Q: How does a nanobody grip a surface that mixes aromatic rings, which favor burial, with charged groups, which need water or a polar partner? That is the problem on this PadR family transcriptional regulator from Myxococcota.

The target sequence is MQDDLHKEASAWRSQLRKGTLELAVLLLLRRGRRYGLEIVDVLNEAGLGISEGSIYPLLSRLKAEKKVTTEWVQAEAGHAHKYYELTDHGRQTCSLLLEAWRDYVAAFDRLAGKKG

The starting nanobody is EVQLQASGGGLVQPGGSLRLSCAASGISVRRIMTSWYRQAPGKQREVVATITPGGAAEYQDSVEGRFTISRDMAKNTVYLQMNSLKPEDTAVYFCNAYYSAGGGRSYWGQGTQVTVSS

Structure prediction before any mutation:
Amino acid sequence: MQDDLHKEASAWRSQLRKGTLELAVLLLLRRGRRYGLEIVDVLNEAGLGISEGSIYPLLSRLKAEKKVTTEWVQAEAGHAHKYYELTDHGRQTCSLLLEAWRDYVAAFDRLAGKKG
Amino acid sequence: EVQLQASGGGLVQPGGSLRLSCAASGISVRRIMTSWYRQAPGKQREVVATITPGGAAEYQDSVEGRFTISRDMAKNTVYLQMNSLKPEDTAVYFCNAYYSAGGGRSYWGQGTQVTVSS
Repeated sequence: MQDDLHKEASAWRSQLRKGTLELAVLLLLRRGRRYGLEIVDVLNEAGLGISEGSIYPLLSRLKAEKKVTTEWVQAEAGHAHKYYELTDHGRQTCSLLLEAWRDYVAAFDRLAGKKG
Repeated sequence: EVQLQASGGGLVQPGGSLRLSCAASGISVRRIMTSWYRQAPGKQREVVATITPGGAAEYQDSVEGRFTISRDMAKNTVYLQMNSLKPEDTAVYFCNAYYSAGGGRSYWGQGTQVTVSS
């Protein structure tokens, strides 16, 4: 058996992650404002395997689309963090994407696990 | 011993450019969060740009699109390229390094003056 199946699965997981990263970030920010490295850490702790290189371009796009706002907050430890917070538009987007995601998962679950 | 040396300031006309350098010794720029701050006379010091250990950059809204923070690993140096300079960018610029391991430590370089005037 070639290792090609494992590479195929890895490529699939990468595409799935890219297609769902916005929803993951919006869901996290719905729980409270966070700074970029914090978002990376929390999503990786959830098992999503994402990088700074993926998160920061997405955060920039979300700001340009007015789904988030930003504020610099100075920590007492002598450095500042740029916090991202959902706008009303961002919250509405999150709700629509989550509904779409749940419908998609339900359809796949029916295809995969119809037998009982 | 960690030391930071900031340089590259000067007098420039509006619309001009400057590149600031923050040379680090005693720690690798790969391992720290490096930030540029600025302080105008009579104002509080404010963050301008930050670069993470992983190389991700973030900017103050007023400079985004005009300033670029970057690193040269071989020279252990962090740069701030400042383009389209405006009189309101006039300030003393400081570099800061933050190393979170071992309870968090912050190191400051001496400032370099940037003056934007016609």

A: It has to suit both kinds of chemistry. Every structure and binding verdict here is computed, not measured. Numbering runs sequentially along each chain, without an antibody scheme, and each design is compared with the baseline, the best so far.

Q: Binder Tyr59, in CDR2, hydrogen-bonds through its backbone to target Trp72 and Lys82. What does Y59V do?

A: It is predicted to weaken binding. The bond to Trp72 goes, though binder Gln60 now rests against that ring. Valine may shift the backbone.

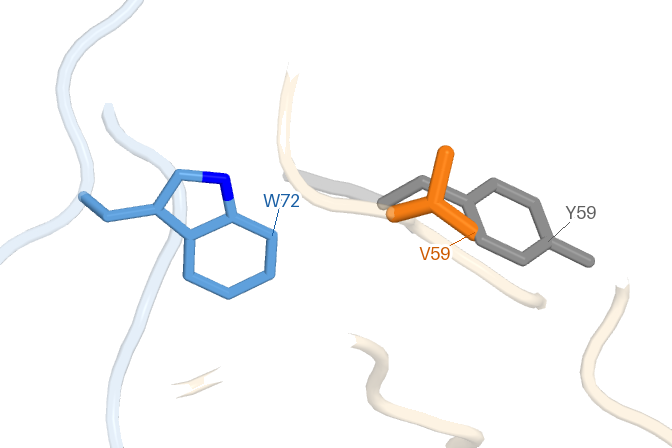
Y59V beside target Trp72, with the old side chain gray, the new one orange and the target blue. Throughout, dashed lines are the polar contacts of just the one model drawn; some don't hold up in repeat predictions, and the text doesn't count them.

Q: Binder Thr50 lies against target Trp72, and binder Tyr98 against target His79. What about T50F/Y98N?

A: The pair is predicted to destabilize the complex greatly. No reliable pose emerges, so neither mutation can be singled out.

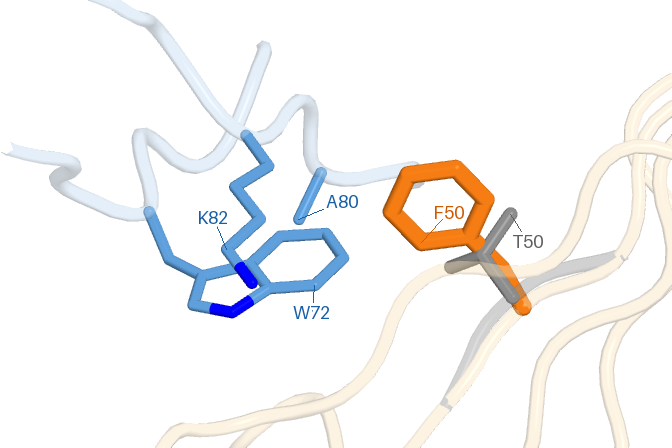
T50F, laid onto the earlier pose, with target Trp72, Ala80 and Lys82.

Q: And A56N/Y59L, changing binder Ala56, which touches target Tyr56, along with the backbone-bonded Tyr59?

A: Binding is predicted to weaken sharply, with a placement too uncertain to explain why.

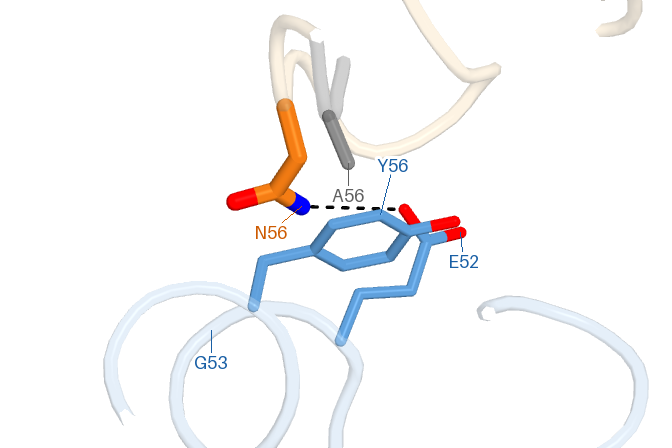
A56N with target Glu52, Gly53 and Tyr56.

Q: In CDR3, Ser106 only grazes target Ala77 and Gly78. How does S106N fare?

A: Predicted binding hardly changes, so the baseline stays. Asparagine bonds to the Ala77 backbone, perhaps offset by lost packing between binder Tyr37 and target Gln74.

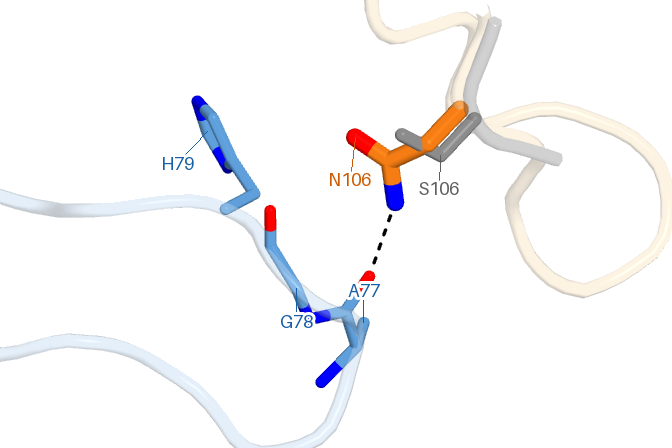
S106N with target Ala77, Gly78 and His79.

Q: Binder Thr52 touches target Leu37 and bonds to target Glu52. What of T52S/Y98T, which also replaces the ring against target His79?

A: The complex is predicted to be about as stable, and neither mutation is kept. Serine preserves both contacts, while the new threonine touches and hydrogen-bonds to His79, so the smaller residues apparently suffice.

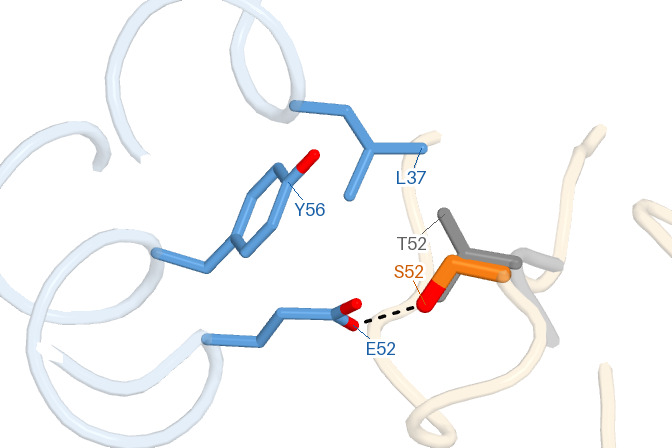
T52S with target Leu37, Glu52 and Tyr56.

Q: What happens with A56F, where the binder offers target Tyr56 a methyl group?

A: It is predicted to strengthen binding and becomes the baseline. The ring lies across target Glu52, Gly53 and Tyr56, probably covering helix surface that alanine cannot reach. Binder Gly54 gains a backbone bond to Glu52, while binder Tyr37 trades its contacts with target Gln74 for packing against target Ala80.

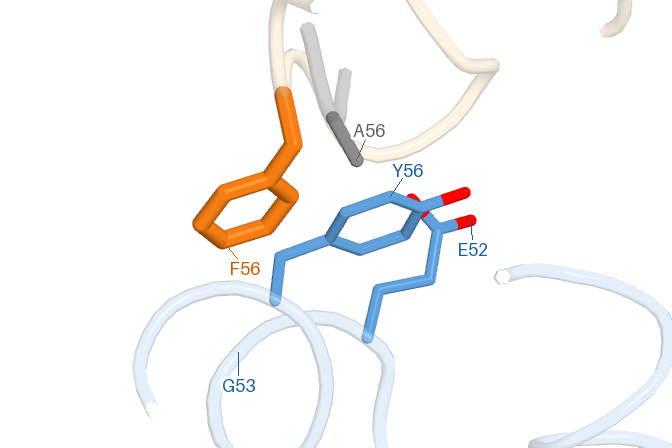
A56F with target Glu52, Gly53 and Tyr56.

Q: Binder Glu58 sits among target Tyr56, Trp72 and Lys82 and bonds to target Tyr84. What about changing it and its backbone-bonded neighbor, in E58D/Y59W?

A: That is predicted to destabilize the complex severely. Aspartate forms a salt bridge with Lys82 but loses Tyr56 and Tyr84, plausibly because it is shorter. Binder Trp59 also lacks the backbone bonds, and binder Asp61 parts from target Lys63, so the blame is uncertain.

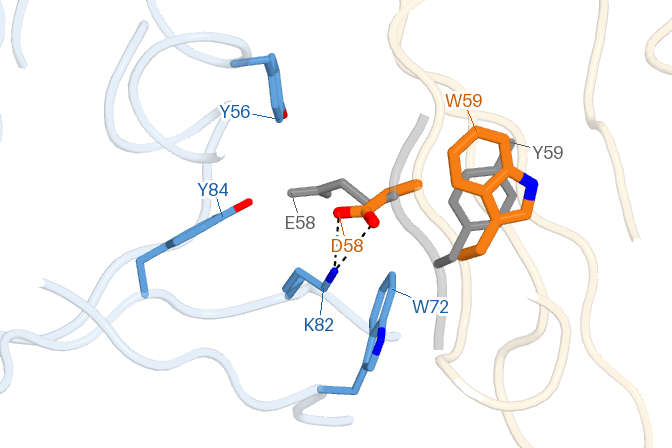
E58D/Y59W with target Tyr56, Trp72, Lys82 and Tyr84.

Q: And E58P alone, at that same partner of target Tyr84?

A: Predicted binding weakens greatly. Proline still touches target Trp72 and Lys82, but not Tyr56 or Tyr84, and nearby CDR2 packing loosens. New salt bridges from binder Asp61 and Glu64 to Lys82 apparently cannot compensate.

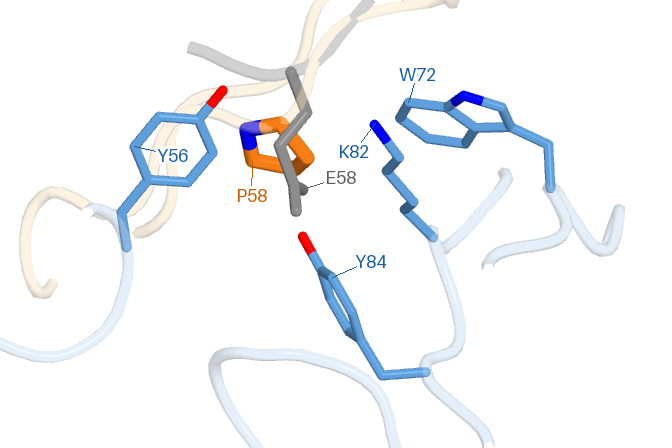
E58P with target Tyr56, Trp72, Lys82 and Tyr84.

Q: Met33 in CDR1 touches target His81, and binder Thr50 still meets target Trp72. What does M33E/T50F do?

A: It is predicted to stabilize the complex, and both mutations are kept. Glutamate hydrogen-bonds to His81 and touches target Leu37, while phenylalanine spans Trp72 and His81. Either could help. The earlier loss with T50F may therefore reflect Y98N or the different background.

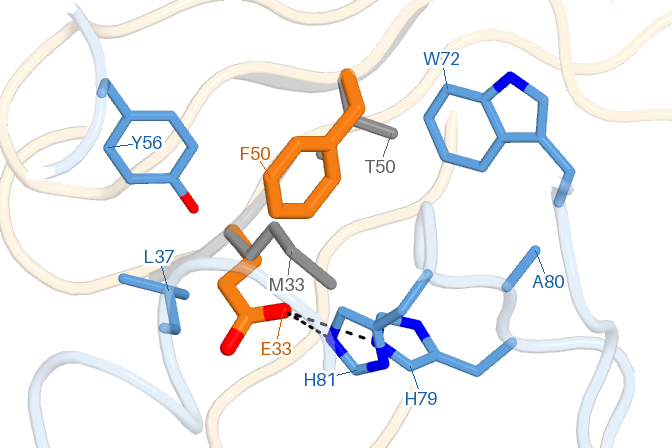
M33E/T50F with target Leu37, Trp72 and His81.

Q: Consider T52M/G55N/Y59D. Binder Thr52 now contacts target Leu37, Glu52 and Tyr56, binder Gly55 skims Glu52, and binder Tyr59 retains its backbone bonds.

A: This design is predicted to weaken binding drastically and has no dependable pose. Methionine lacks the hydroxyl that suits Glu52, but that is only one possible cause.

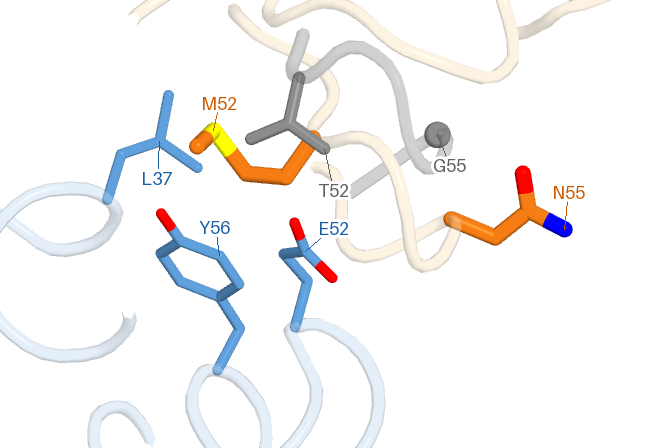
T52M/G55N with target Leu37, Glu52 and Tyr56.

Q: What if E58N puts an amide in place of the acid bonded to target Tyr84?

A: A large destabilization is predicted. The contacts cannot be trusted, but glutamate's reach and charge probably matter together.

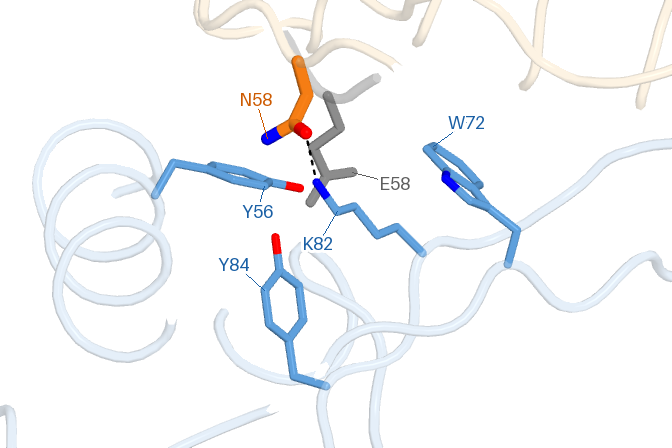
E58N with target Tyr56, Trp72, Lys82 and Tyr84.

Q: How about E33D/F56L, altering the binder's link to target His81 and its ring over target Gly53?

A: Binding is predicted to become far weaker, without a clear docking arrangement. Shorter reach, loss of the flat ring, or both could be responsible.

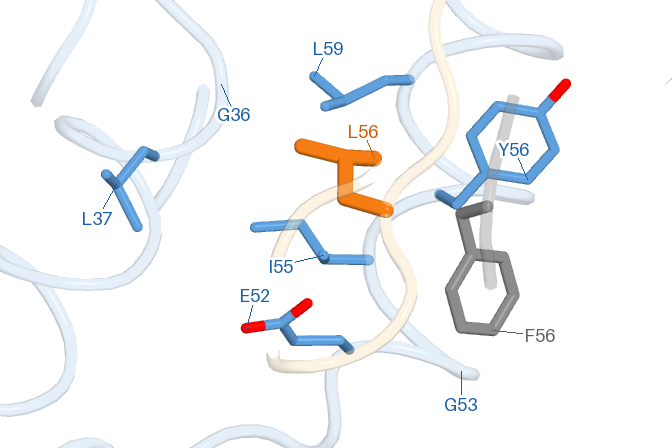
F56L with target Leu37, Glu52, Gly53 and Tyr56.

Q: Binder Ser100 and Ser106 have no lasting target contact, while Thr52 meets target Leu37, Glu52 and Tyr56. What comes of T52S/S100R/S106N?

A: The trio is predicted to strengthen binding and joins the baseline. Binder Arg100 forms a salt bridge with target Asp41, bonds to target Tyr35, and lies along that ring and Leu37. Binder Asn106 bonds to target His79. Binder Ser52 keeps Glu52 and Tyr56, binder Pro53 picks up Leu37, and binder Phe50 leaves target His81. Arginine seems the likeliest contributor, since the other mutations appear in neutral designs, but nothing isolates it.

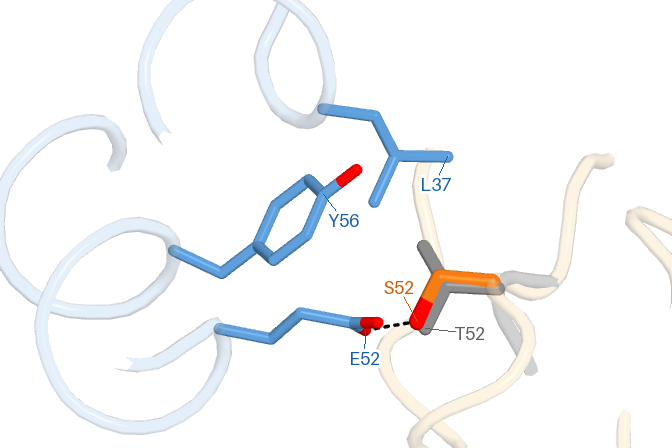
T52S with target Leu37, Glu52 and Tyr56.

Q: And Y59W alone, where the binder's backbone holds target Trp72 and Lys82?

A: Predicted stability is essentially unchanged, so tyrosine stays. Both bonds survive, suggesting that E58D is the main liability in E58D/Y59W.

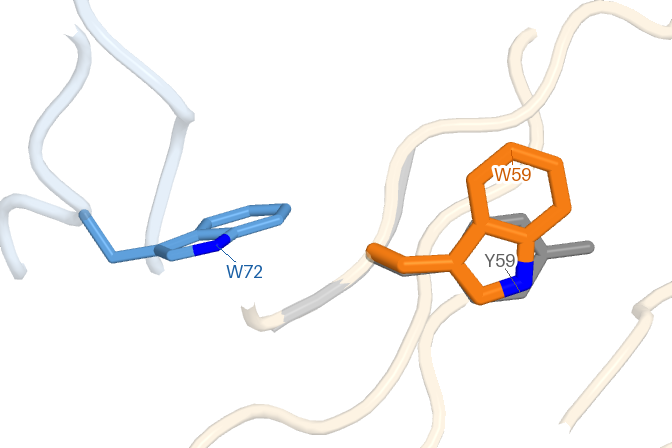
Y59W with target Trp72.

Q: What does P53I do at the binder proline resting on target Leu37?

A: It is predicted to destabilize the complex. Isoleucine finds no steady partner, and other contacts rearrange, with binder Glu33 switching from target His81 to His79. Proline's rigidity may hold the loop in position.

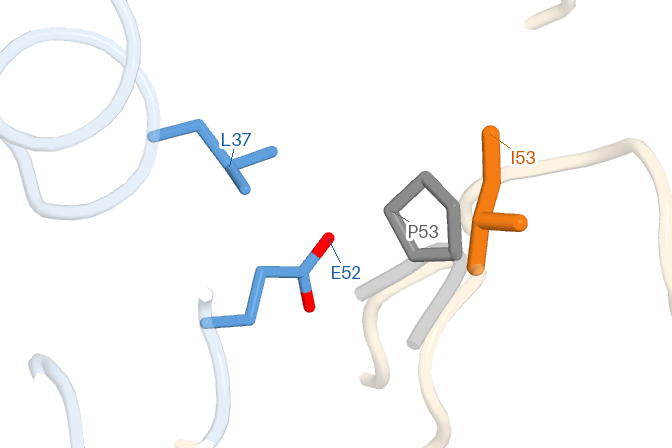
P53I with target Leu37 and Glu52.

Q: How does G55A/Y59D/N106S fare? The old residues respectively skim target Glu52, bond to target Trp72 and Lys82, and bond to target His79.

A: Together they are predicted to weaken binding. Alanine still only skims Glu52 and aspartate keeps the backbone bonds, but serine loses the His79 bond. That may contribute, as may removing the aromatic ring at binder position 59.

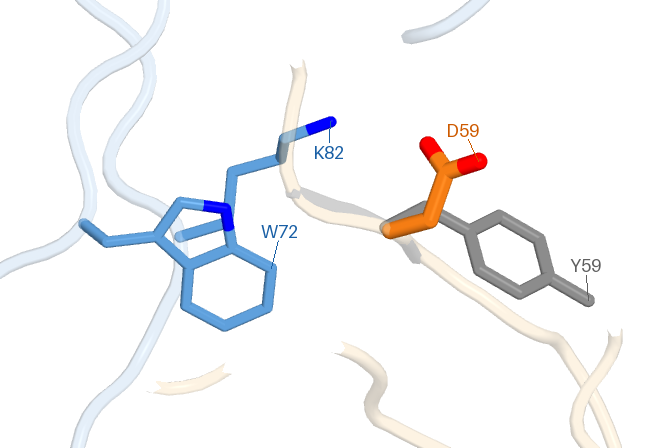
Y59D with target Trp72 and Lys82.

Q: And E33D/P53L/E58Y, changing the binder's partners for target His81, Leu37 and Tyr84?

A: The complex is predicted to be much less stable, with no credible pose to inspect. All three positions figure in earlier losses, so any could contribute.

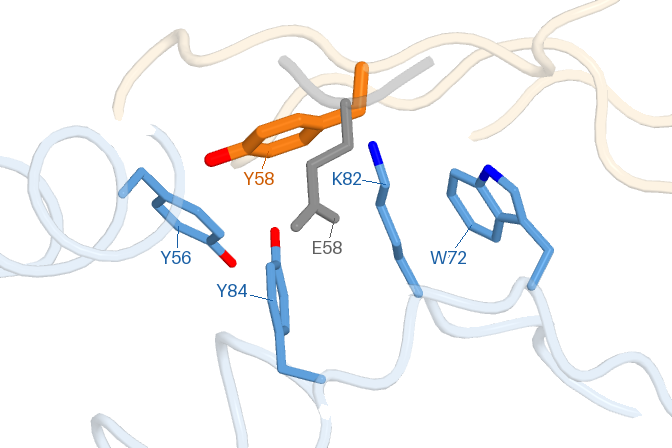
E58Y with target Tyr56, Trp72, Lys82 and Tyr84.

Q: Which design is best overall?

A: M33E/T50F/T52S/A56F/S100R/S106N, which is predicted to bind far more strongly than the start, with a confidently modelled interface.

Its sequence is EVQLQASGGGLVQPGGSLRLSCAASGISVRRIETSWYRQAPGKQREVVAFISPGGFAEYQDSVEGRFTISRDMAKNTVYLQMNSLKPEDTAVYFCNAYYRAGGGRNYWGQGTQVTVSS

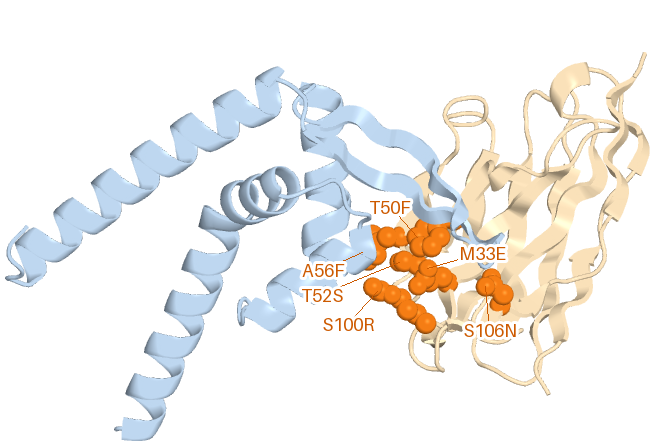
The final complex, with the target pale blue, the binder pale orange and the mutated side chains as orange spheres.

Q: So what does this target want from a binder?

A: The predictions favor a CDR2 built around Glu58, long enough to lie among the target's rings and bond to its Tyr84. Around it they favor phenylalanine at binder position 56 against the helix, a small hydroxyl residue at 52 for target Glu52, proline at 53 and an aromatic residue at 59. Binder Glu33 and Phe50 are favored as a pair, facing target His81 and Trp72. In CDR3, Arg100 reaches target Tyr35 and Asp41 and Asn106 reaches target His79, though their benefit appears only in combination. Framework Tyr37, Val47 and Asp61 supply supporting contacts.

The predictions argue against shortening or replacing binder Glu58, and against isoleucine at 53 or valine at 59. Aspartate at 33, methionine at 52, leucine or asparagine at 56, and asparagine at 98 are also suspect, although each appears only alongside other mutations.